# Antibody Fv variants against UspA from Clostridiaceae

Target, UspA: MKKDKNIMVCVTQQKTCERLIKKGKELKDKIDGELHVVHVAREDENFLGNSKQADAIEYLYGISKSVGADMTVLRSNDVCAAITKFATENGVGHIVLGEPPKGCQQESIVDLLKESMKDVNFYLVS

Starting Fv, numbered sequentially along each chain: VH: QVQLVQSGAEVKKPGASVKVSCKASGYTFTDYSINWVRQAPGQGLEWMGEILRKNDKTYYDEKFQGRVTMTRDTSISTAYMELSRLRSDDTAVYYCARIGGNYPLTFAYWGQGTTVTVSS VL: DIQMTQSPSFLSASVGDRVTITCRASQSFQNNFAWYQQKPEKAPKRLIYRISNLDSGVPSRFSGSGSGTEFTLTISSLQPEDFATYYCQQAYITYSTFGQGTKLEIK

The predicted pose of the binder on its target:
Amino acid sequence: MKKDKNIMVCVTQQKTCERLIKKGKELKDKIDGELHVVHVAREDENFLGNSKQADAIEYLYGISKSVGADMTVLRSNDVCAAITKFATENGVGHIVLGEPPKGCQQESIVDLLKESMKDVNFYLVS
Amino acid sequence: QVQLVQSGAEVKKPGASVKVSCKASGYTFTDYSINWVRQAPGQGLEWMGEILRKNDKTYYDEKFQGRVTMTRDTSISTAYMELSRLRSDDTAVYYCARIGGNYPLTFAYWGQGTTVTVSS
Amino acid sequence: DIQMTQSPSFLSASVGDRVTITCRASQSFQNNFAWYQQKPEKAPKRLIYRISNLDSGVPSRFSGSGSGTEFTLTISSLQPEDFATYYCQQAYITYSTFGQGTKLEIK
Repeated sequence: MKKDKNIMVCVTQQKTCERLIKKGKELKDKIDGELHVVHVAREDENFLGNSKQADAIEYLYGISKSVGADMTVLRSNDVCAAITKFATENGVGHIVLGEPPKGCQQESIVDLLKESMKDVNFYLVS
Repeated sequence: QVQLVQSGAEVKKPGASVKVSCKASGYTFTDYSINWVRQAPGQGLEWMGEILRKNDKTYYDEKFQGRVTMTRDTSISTAYMELSRLRSDDTAVYYCARIGGNYPLTFAYWGQGTTVTVSS
Repeated sequence: DIQMTQSPSFLSASVGDRVTITCRASQSFQNNFAWYQQKPEKAPKRLIYRISNLDSGVPSRFSGSGSGTEFTLTISSLQPEDFATYYCQQAYITYSTFGQGTKLEIK
């Protein structure tokens, strides 16, 4: 039976998400779990149409390898459902996310994820 | 059953150092970090720092940087906290604590505490 | 640094009363949040982890709630053994912060 000890870092197509991956590594050094880096892309997204996004994903893939993490790109138009499914299937008990922008809508992706995964620990990084 | 048993009370003079031990049993010592928390008389809980399960990496609260050293000996399942250049306001009960298995940032298990008295 | 502010600092109540203690964080919502009970000359005991989950053996009269920056501990019907000091804690990957404490005394 899988223990919920594994760590997921949710990243966007920005090189600055390196800070999230580094925080995930710090958490991995604290607890004994596999480290997963996950990006959810929309089903119709084509990285060839945006070279900065493609460069960011490749950069983050390299950073992920350097800290011993697997990086996975999921395709879904429902970000919360995709993250929830991946977390459940991979024994994820810890999720590292970037802090939502100030002035965000009342319900954020973080709030939705917390509601769908009440037994998961969340770590917001500014 | 998880237990954290700490060394006995210490009386020190200002300028001295104290080293408190915390012996763990009932679990695999290298699977979990050890945190240190102190409590001055009549005061609240104050987190001091943590020694991680891996590579003896440490995080210290800023107010103890330069005076605190946290170490461990994995062969005897024991963590140590040493506080140097003691002052009278370092008089406190010092606790070691372990995180919970399912929820690893908050402290499910605590040592009994070690009273350190610093007086001239 | 995130600061945790408890209110009230002191609370006087009678057996059977409903008691609520509030903890306010200076920044963003986190679910790595716990409540501790401490009796004189004893180590703290975790009552509630992750905002609302009771630790094993904690009576059901204790409950936790909250979101955003405001969190509460409620004791629905105060018992004699509940007179203690209560601390909230918010935990991060590289540090942890406690509230200043709420001393609950018998009236």

All structures, and every judgment of stronger, weaker or unchanged binding, were computed rather than measured.

## CDR-L3 and CDR-L1

Trial 1 put arginine in place of light Ile93, and predicted binding was far weaker. The isoleucine had rested against target Lys23, Glu26, Leu27 and Tyr123, with its backbone hydrogen-bonded to target Lys30. The variant could not be placed reliably on the target. A long, positive side chain probably suited this partly nonpolar, lysine-flanked patch poorly.

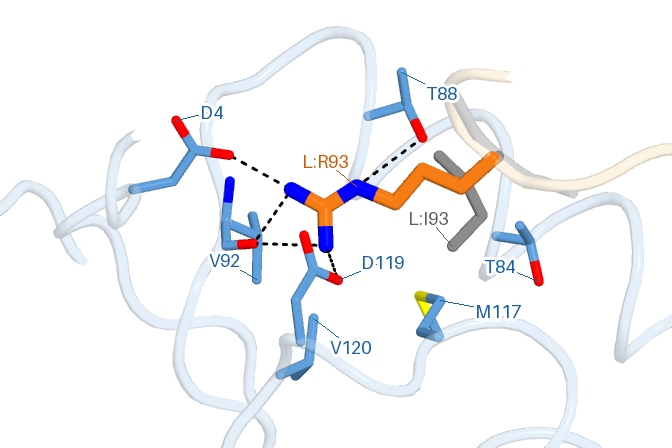
Arginine (orange) in place of light Ile93 (gray), with the parent overlaid on the new pose and target residues including Asp4, Met117 and Asp119 in blue. The close-ups each come from a single predicted structure, whose polar contacts are dashed; some don't hold up in repeat predictions, and the text doesn't count them.

Trial 2, tyrosine in place of light Gln30, was predicted to be tolerated, with no real gain. The glutamine had only grazed target Lys114 and Phe122 through Leu124. The ring lay against target Phe122 and Leu124, and light Arg50 gained contact with target Asn121, but the extra packing brought no evident benefit. The starting design remained the parent sequence.

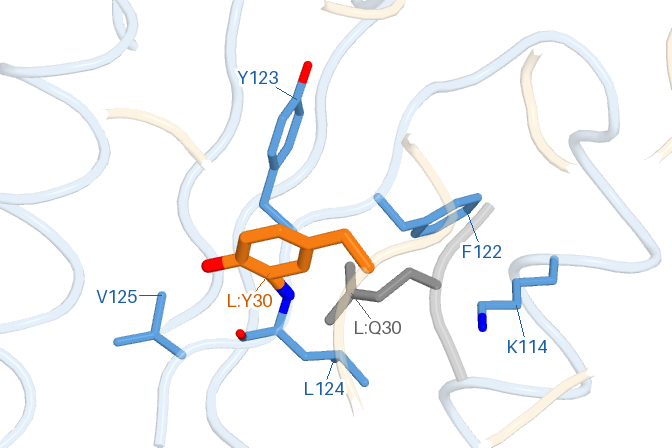
Tyrosine in place of light Gln30, with target Lys114, Phe122, Tyr123 and Leu124.

## CDR-H2 and the light-chain polar contacts

With valine in place of heavy Leu52 in trial 3, the modelled interaction got stronger. Both side chains packed against target Asp29 and Lys30, so the differences lay nearby. Heavy Arg53 moved a hydrogen bond from the backbone of target Lys28 to that of Lys30, while heavy Leu105 lost contact with target Lys30. Heavy Lys54 settled against target Asp29, though close to the like charge of target Lys25. The shorter side chain may have let the loop sit better on the helix. Valine entered the parent sequence.

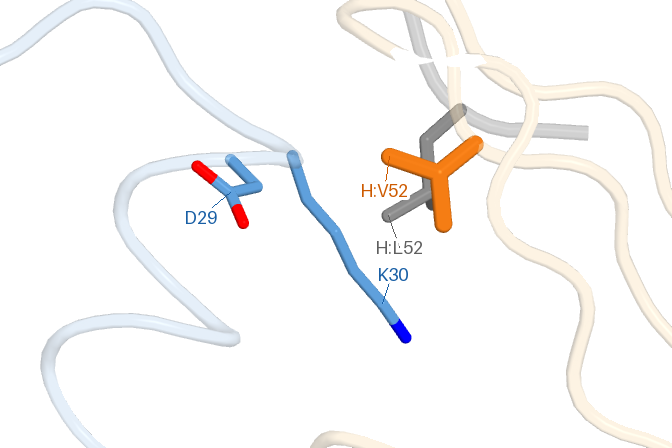
Valine in place of heavy Leu52, with target Asp29 and Lys30.

Trial 4 introduced glutamate in place of both light Ser28 and light Asn31, a pair disfavored by the calculation. Position 28 lost only a glancing contact with target Glu99. Position 31 gave up packing against target Phe122 and hydrogen bonds to the backbone of target Val120 and Phe122. Glutamate cannot donate hydrogen bonds as an amide does, a plausible cause, although the mutations were not tested separately.

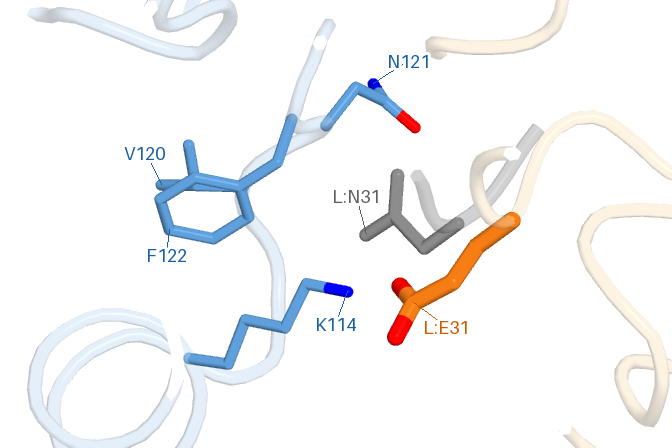
Glutamate in place of light Asn31, with target Lys114, Val120, Asn121 and Phe122.

In trial 5, lysine in place of light Arg50 was predicted to be severely damaging. Arginine had lain against target Asp119 and formed a salt bridge with it, whereas lysine only hydrogen-bonded to that residue's backbone. Heavy Lys54 also lost its packing against target Asp29. Since the charge was unchanged, the reach and flat shape of the guanidinium group probably mattered.

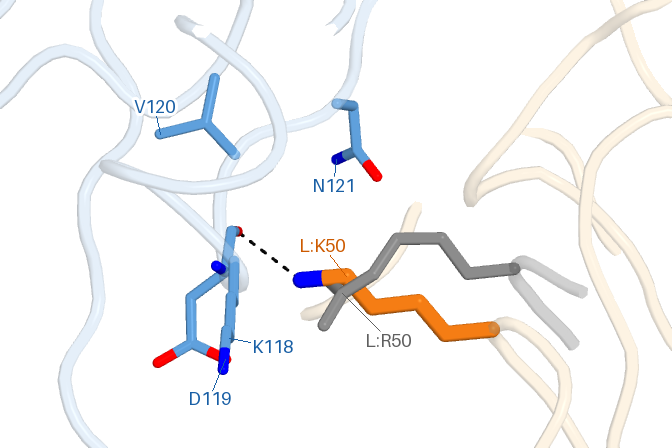
Lysine in place of light Arg50, with target Lys118 through Asn121.

Trial 6 tested isoleucine in place of light Asn31, and the variant was predicted to bind far more weakly. No dependable pose emerged. Isoleucine's side chain cannot make the asparagine's hydrogen bonds to the backbone of target Val120 and Phe122, which suggested, as glutamate had, that this site called for a small, neutral amide.

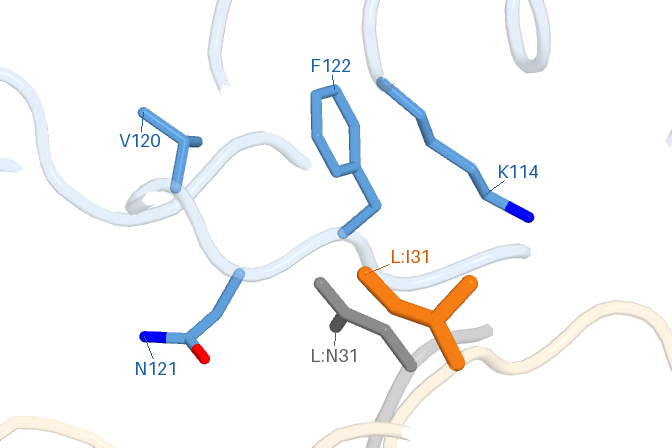
Isoleucine in place of light Asn31, with target Val120, Asn121 and Phe122.

## Along the target helix that carries Lys30

Proline in place of heavy Lys54, in trial 7, left predicted binding about the same. Proline still touched target Asp29, but the salt bridge to it disappeared, as did the like-charge approach to target Lys25. Heavy Val52 lost contact with target Asp29, and heavy Arg53 lost its hydrogen bonds to the target backbone. Relief of repulsion may have offset these losses. The parent sequence kept lysine.

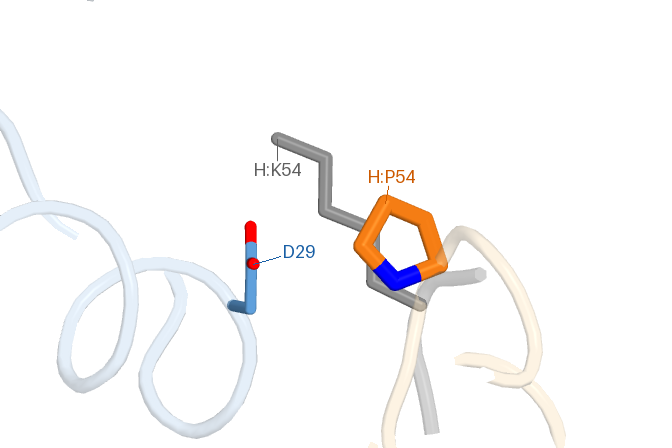
Proline in place of heavy Lys54, with target Asp29.

Trial 8 put leucine in place of light Ile93, and the modelled interaction got weaker. Leucine preserved the contacts with target Lys23, Leu27 and Tyr123 and the backbone hydrogen bond to target Lys30, but no longer packed against target Glu26. The patch appeared to select for isoleucine's branching pattern as well as its nonpolar character.

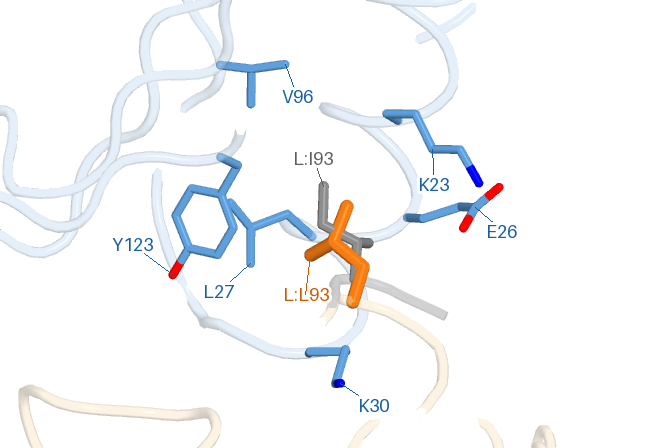
Leucine in place of light Ile93, with target Lys23, Glu26, Leu27, Lys30 and Tyr123.

Trial 9 combined histidine in place of heavy Lys54 with histidine in place of light Ser28. Predicted binding was weaker. Heavy His54 only skimmed target Asp29, without lysine's packing or salt bridge, and light His28 traded a faint contact with target Glu99 for one with Leu124. Proline had kept the packing at heavy position 54 and been tolerated, so its loss may have mattered here, but either mutation could have been responsible.

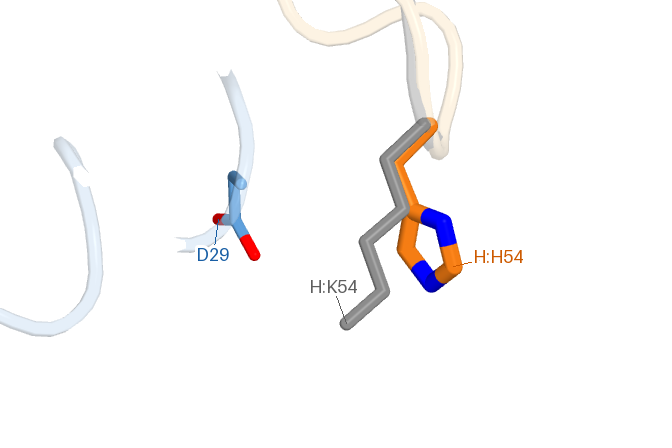
Histidine in place of heavy Lys54, with target Asp29.

In trial 10, tyrosine in place of heavy Arg53 together with lysine in place of light Arg50 was strongly disfavored by the calculation. Heavy Arg53 had hydrogen-bonded to the backbone of target Lys30 and Ile31, and light Arg50 had paired with target Asp119. The variant's pose was too uncertain to read. The lysine alone had already been very costly, so the tyrosine's effect remained unknown.

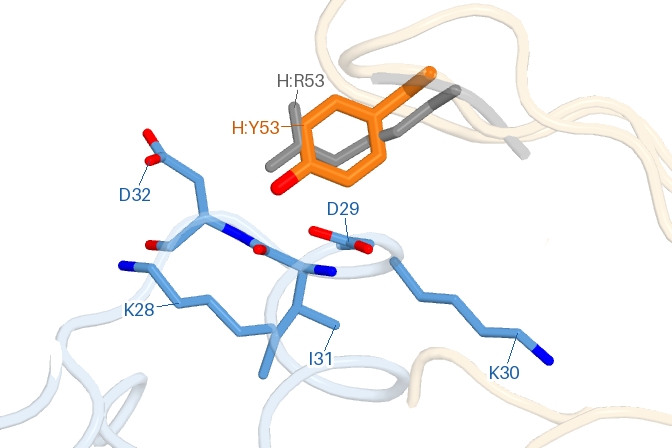
Tyrosine in place of heavy Arg53, with target Lys28 through Asp32.

Trial 11 paired proline in place of heavy Arg53 with valine in place of light Phe29, and the variant was predicted to bind more tightly. Neither new residue held a lasting target contact. The arginine's interactions with target Lys30 through Asp32 vanished, along with the hydrogen bond from the light Phe29 backbone to target Lys114. However, heavy Ser33 gained a backbone-to-backbone hydrogen bond with target Lys30, and heavy Asp31 moved against target Asp32 despite their shared charge. A reseating of CDR-H1 may have explained the gain, though neither mutation could be credited alone. Both joined the parent sequence.

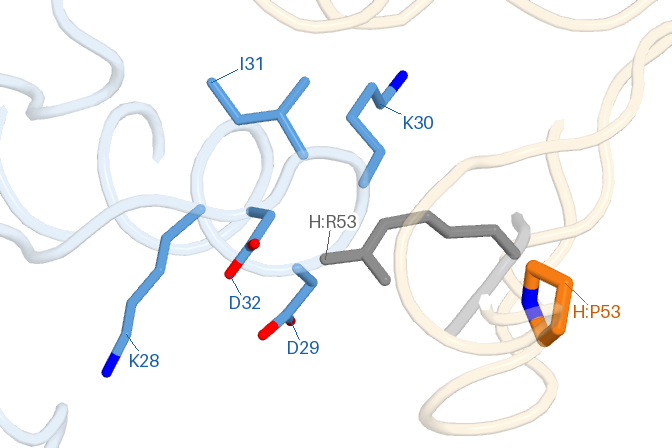
Proline in place of heavy Arg53, with target Lys28 through Asp32.

## The target loop around Asp119

With threonine in place of light Gln30 and lysine in place of light Arg50 in trial 12, the modelled interaction got much weaker. Threonine exchanged a hydrogen bond to target Lys114 for one to the backbone of target Phe122, and lay along Phe122 through Leu124. Lysine touched target Asp119 and bonded to the backbone there and at Lys118, but lacked arginine's salt bridge and its hydrogen bond to target Asn121. This echoed trial 5, leaving the threonine's contribution unresolved.

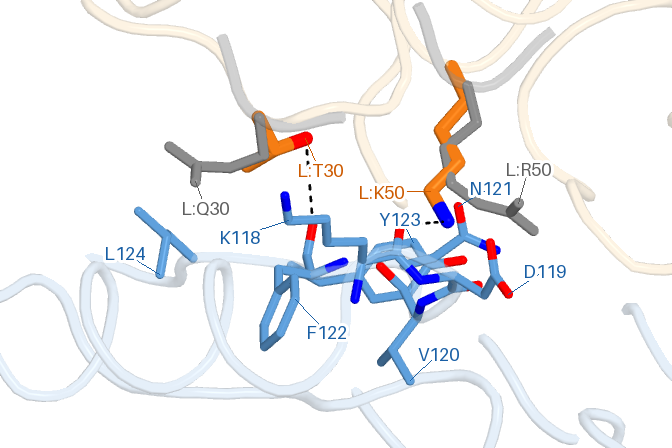
Lysine in place of light Arg50 and threonine in place of light Gln30, with target Lys118 through Leu124.

Trial 13, tryptophan in place of heavy Tyr32 with isoleucine in place of light Arg50, was predicted to be damaging. Both aromatic residues made only marginal contact near target Lys30. Isoleucine stayed against target Asp119 but could supply none of arginine's polar bonds. The missing salt bridge was again a likely cause, although the contacts did not explain why this pair cost less than the lysine variants.

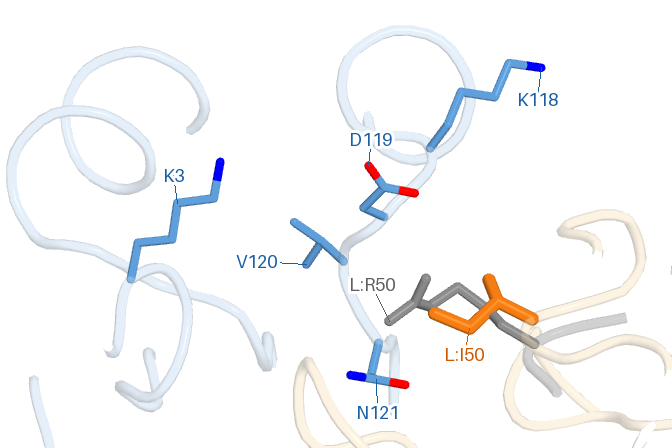
Isoleucine in place of light Arg50, with target Lys3 and Lys118 through Asn121.

## CDR-H1 and CDR-H3

Trial 14 put serine in place of both heavy Asp31 and heavy Pro104, and predicted binding was stronger. Heavy Ser31 only brushed target Lys30 through Asp32, but it removed a negative charge from beside that aspartate. Heavy Ser104, like the proline, scarcely met target Asn121, while the neighboring heavy Tyr103 gained a backbone hydrogen bond to it. Light Arg50 switched from hydrogen bonding to packing with the same asparagine. Reduced repulsion, a more adaptable CDR-H3 or both may have helped. The pair was carried into the parent sequence.

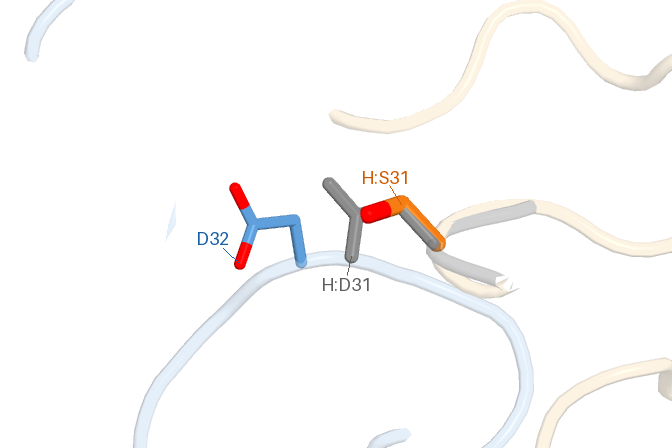
Serine in place of heavy Asp31, with target Asp32.

Trial 15 tested tryptophan in place of heavy Ser33, and the variant was predicted to bind much more weakly. The indole packed against target Lys30 and Ile31, but the backbone-to-backbone hydrogen bond with Lys30 was lost. Heavy Val52 and Asn55 also lost their interactions with target Asp29, and heavy Tyr59 its hydrogen bond to target Glu26. The bulky ring probably pushed the heavy-chain loops away from the helix.

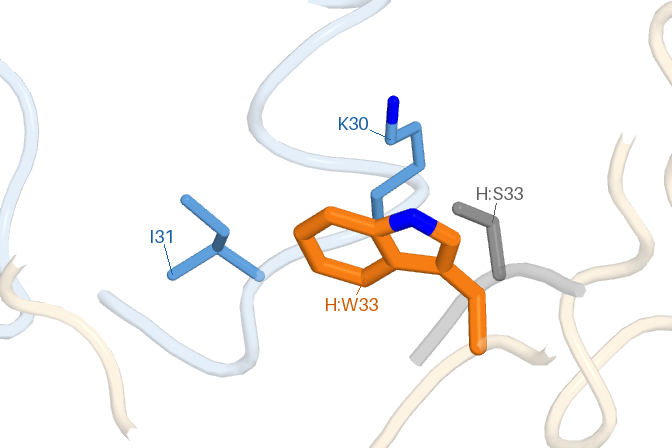
Tryptophan in place of heavy Ser33, with target Lys30 and Ile31.

## The whole interface

The best design came from trial 14 and carried heavy Ser31, Val52, Pro53 and Ser104 with light Val29. Its predicted binding was far stronger than that of the starting design, and its interface was modelled with confidence.

Final Fv: VH: QVQLVQSGAEVKKPGASVKVSCKASGYTFTSYSINWVRQAPGQGLEWMGEIVPKNDKTYYDEKFQGRVTMTRDTSISTAYMELSRLRSDDTAVYYCARIGGNYSLTFAYWGQGTTVTVSS VL: DIQMTQSPSFLSASVGDRVTITCRASQSVQNNFAWYQQKPEKAPKRLIYRISNLDSGVPSRFSGSGSGTEFTLTISSLQPEDFATYYCQQAYITYSTFGQGTKLEIK

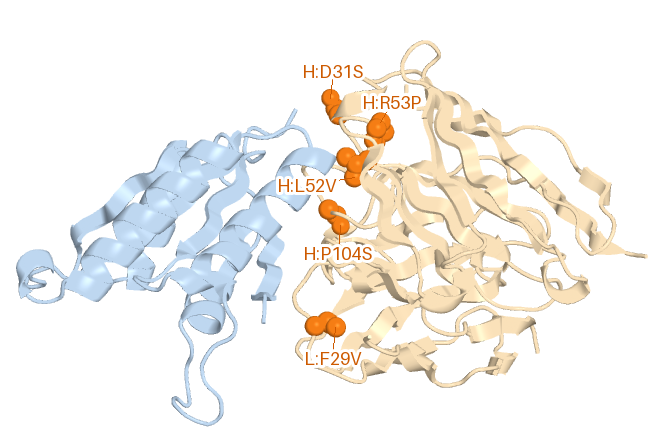
The final complex, with the target in pale blue, the binder in pale orange and side chains that differ from the start as orange spheres.

The predictions favored a binder that held both the target helix from Lys23 to Lys30 and the target segment from Asp119 to Leu124. On the light chain, they called for a nonpolar, beta-branched isoleucine at 93 between the helix and target Tyr123, an asparagine amide at 31 to bond with the target backbone, and an arginine at 50 to pair with target Asp119. Even leucine at light 93 and lysine at light 50 were disfavored.

On the heavy chain, the predictions favored compact residues around the end of the helix: serine at 33, with its backbone bonded to target Lys30, and valine at 52. Heavy Glu50, Asn55 and Tyr59 supplied polar contacts to target Lys30, Asp29 and Glu26 respectively, but were never varied. Heavy Pro53 with light Val29, and heavy Ser31 with Ser104, were supported only as pairs, while light 30 tolerated tyrosine and heavy 54 tolerated proline. The calculations argued against bulk at heavy 33, positive charge at light 93, losing the amide at light 31 or the salt bridge at light 50 and, more tentatively, placing an acidic side chain beside target Asp32.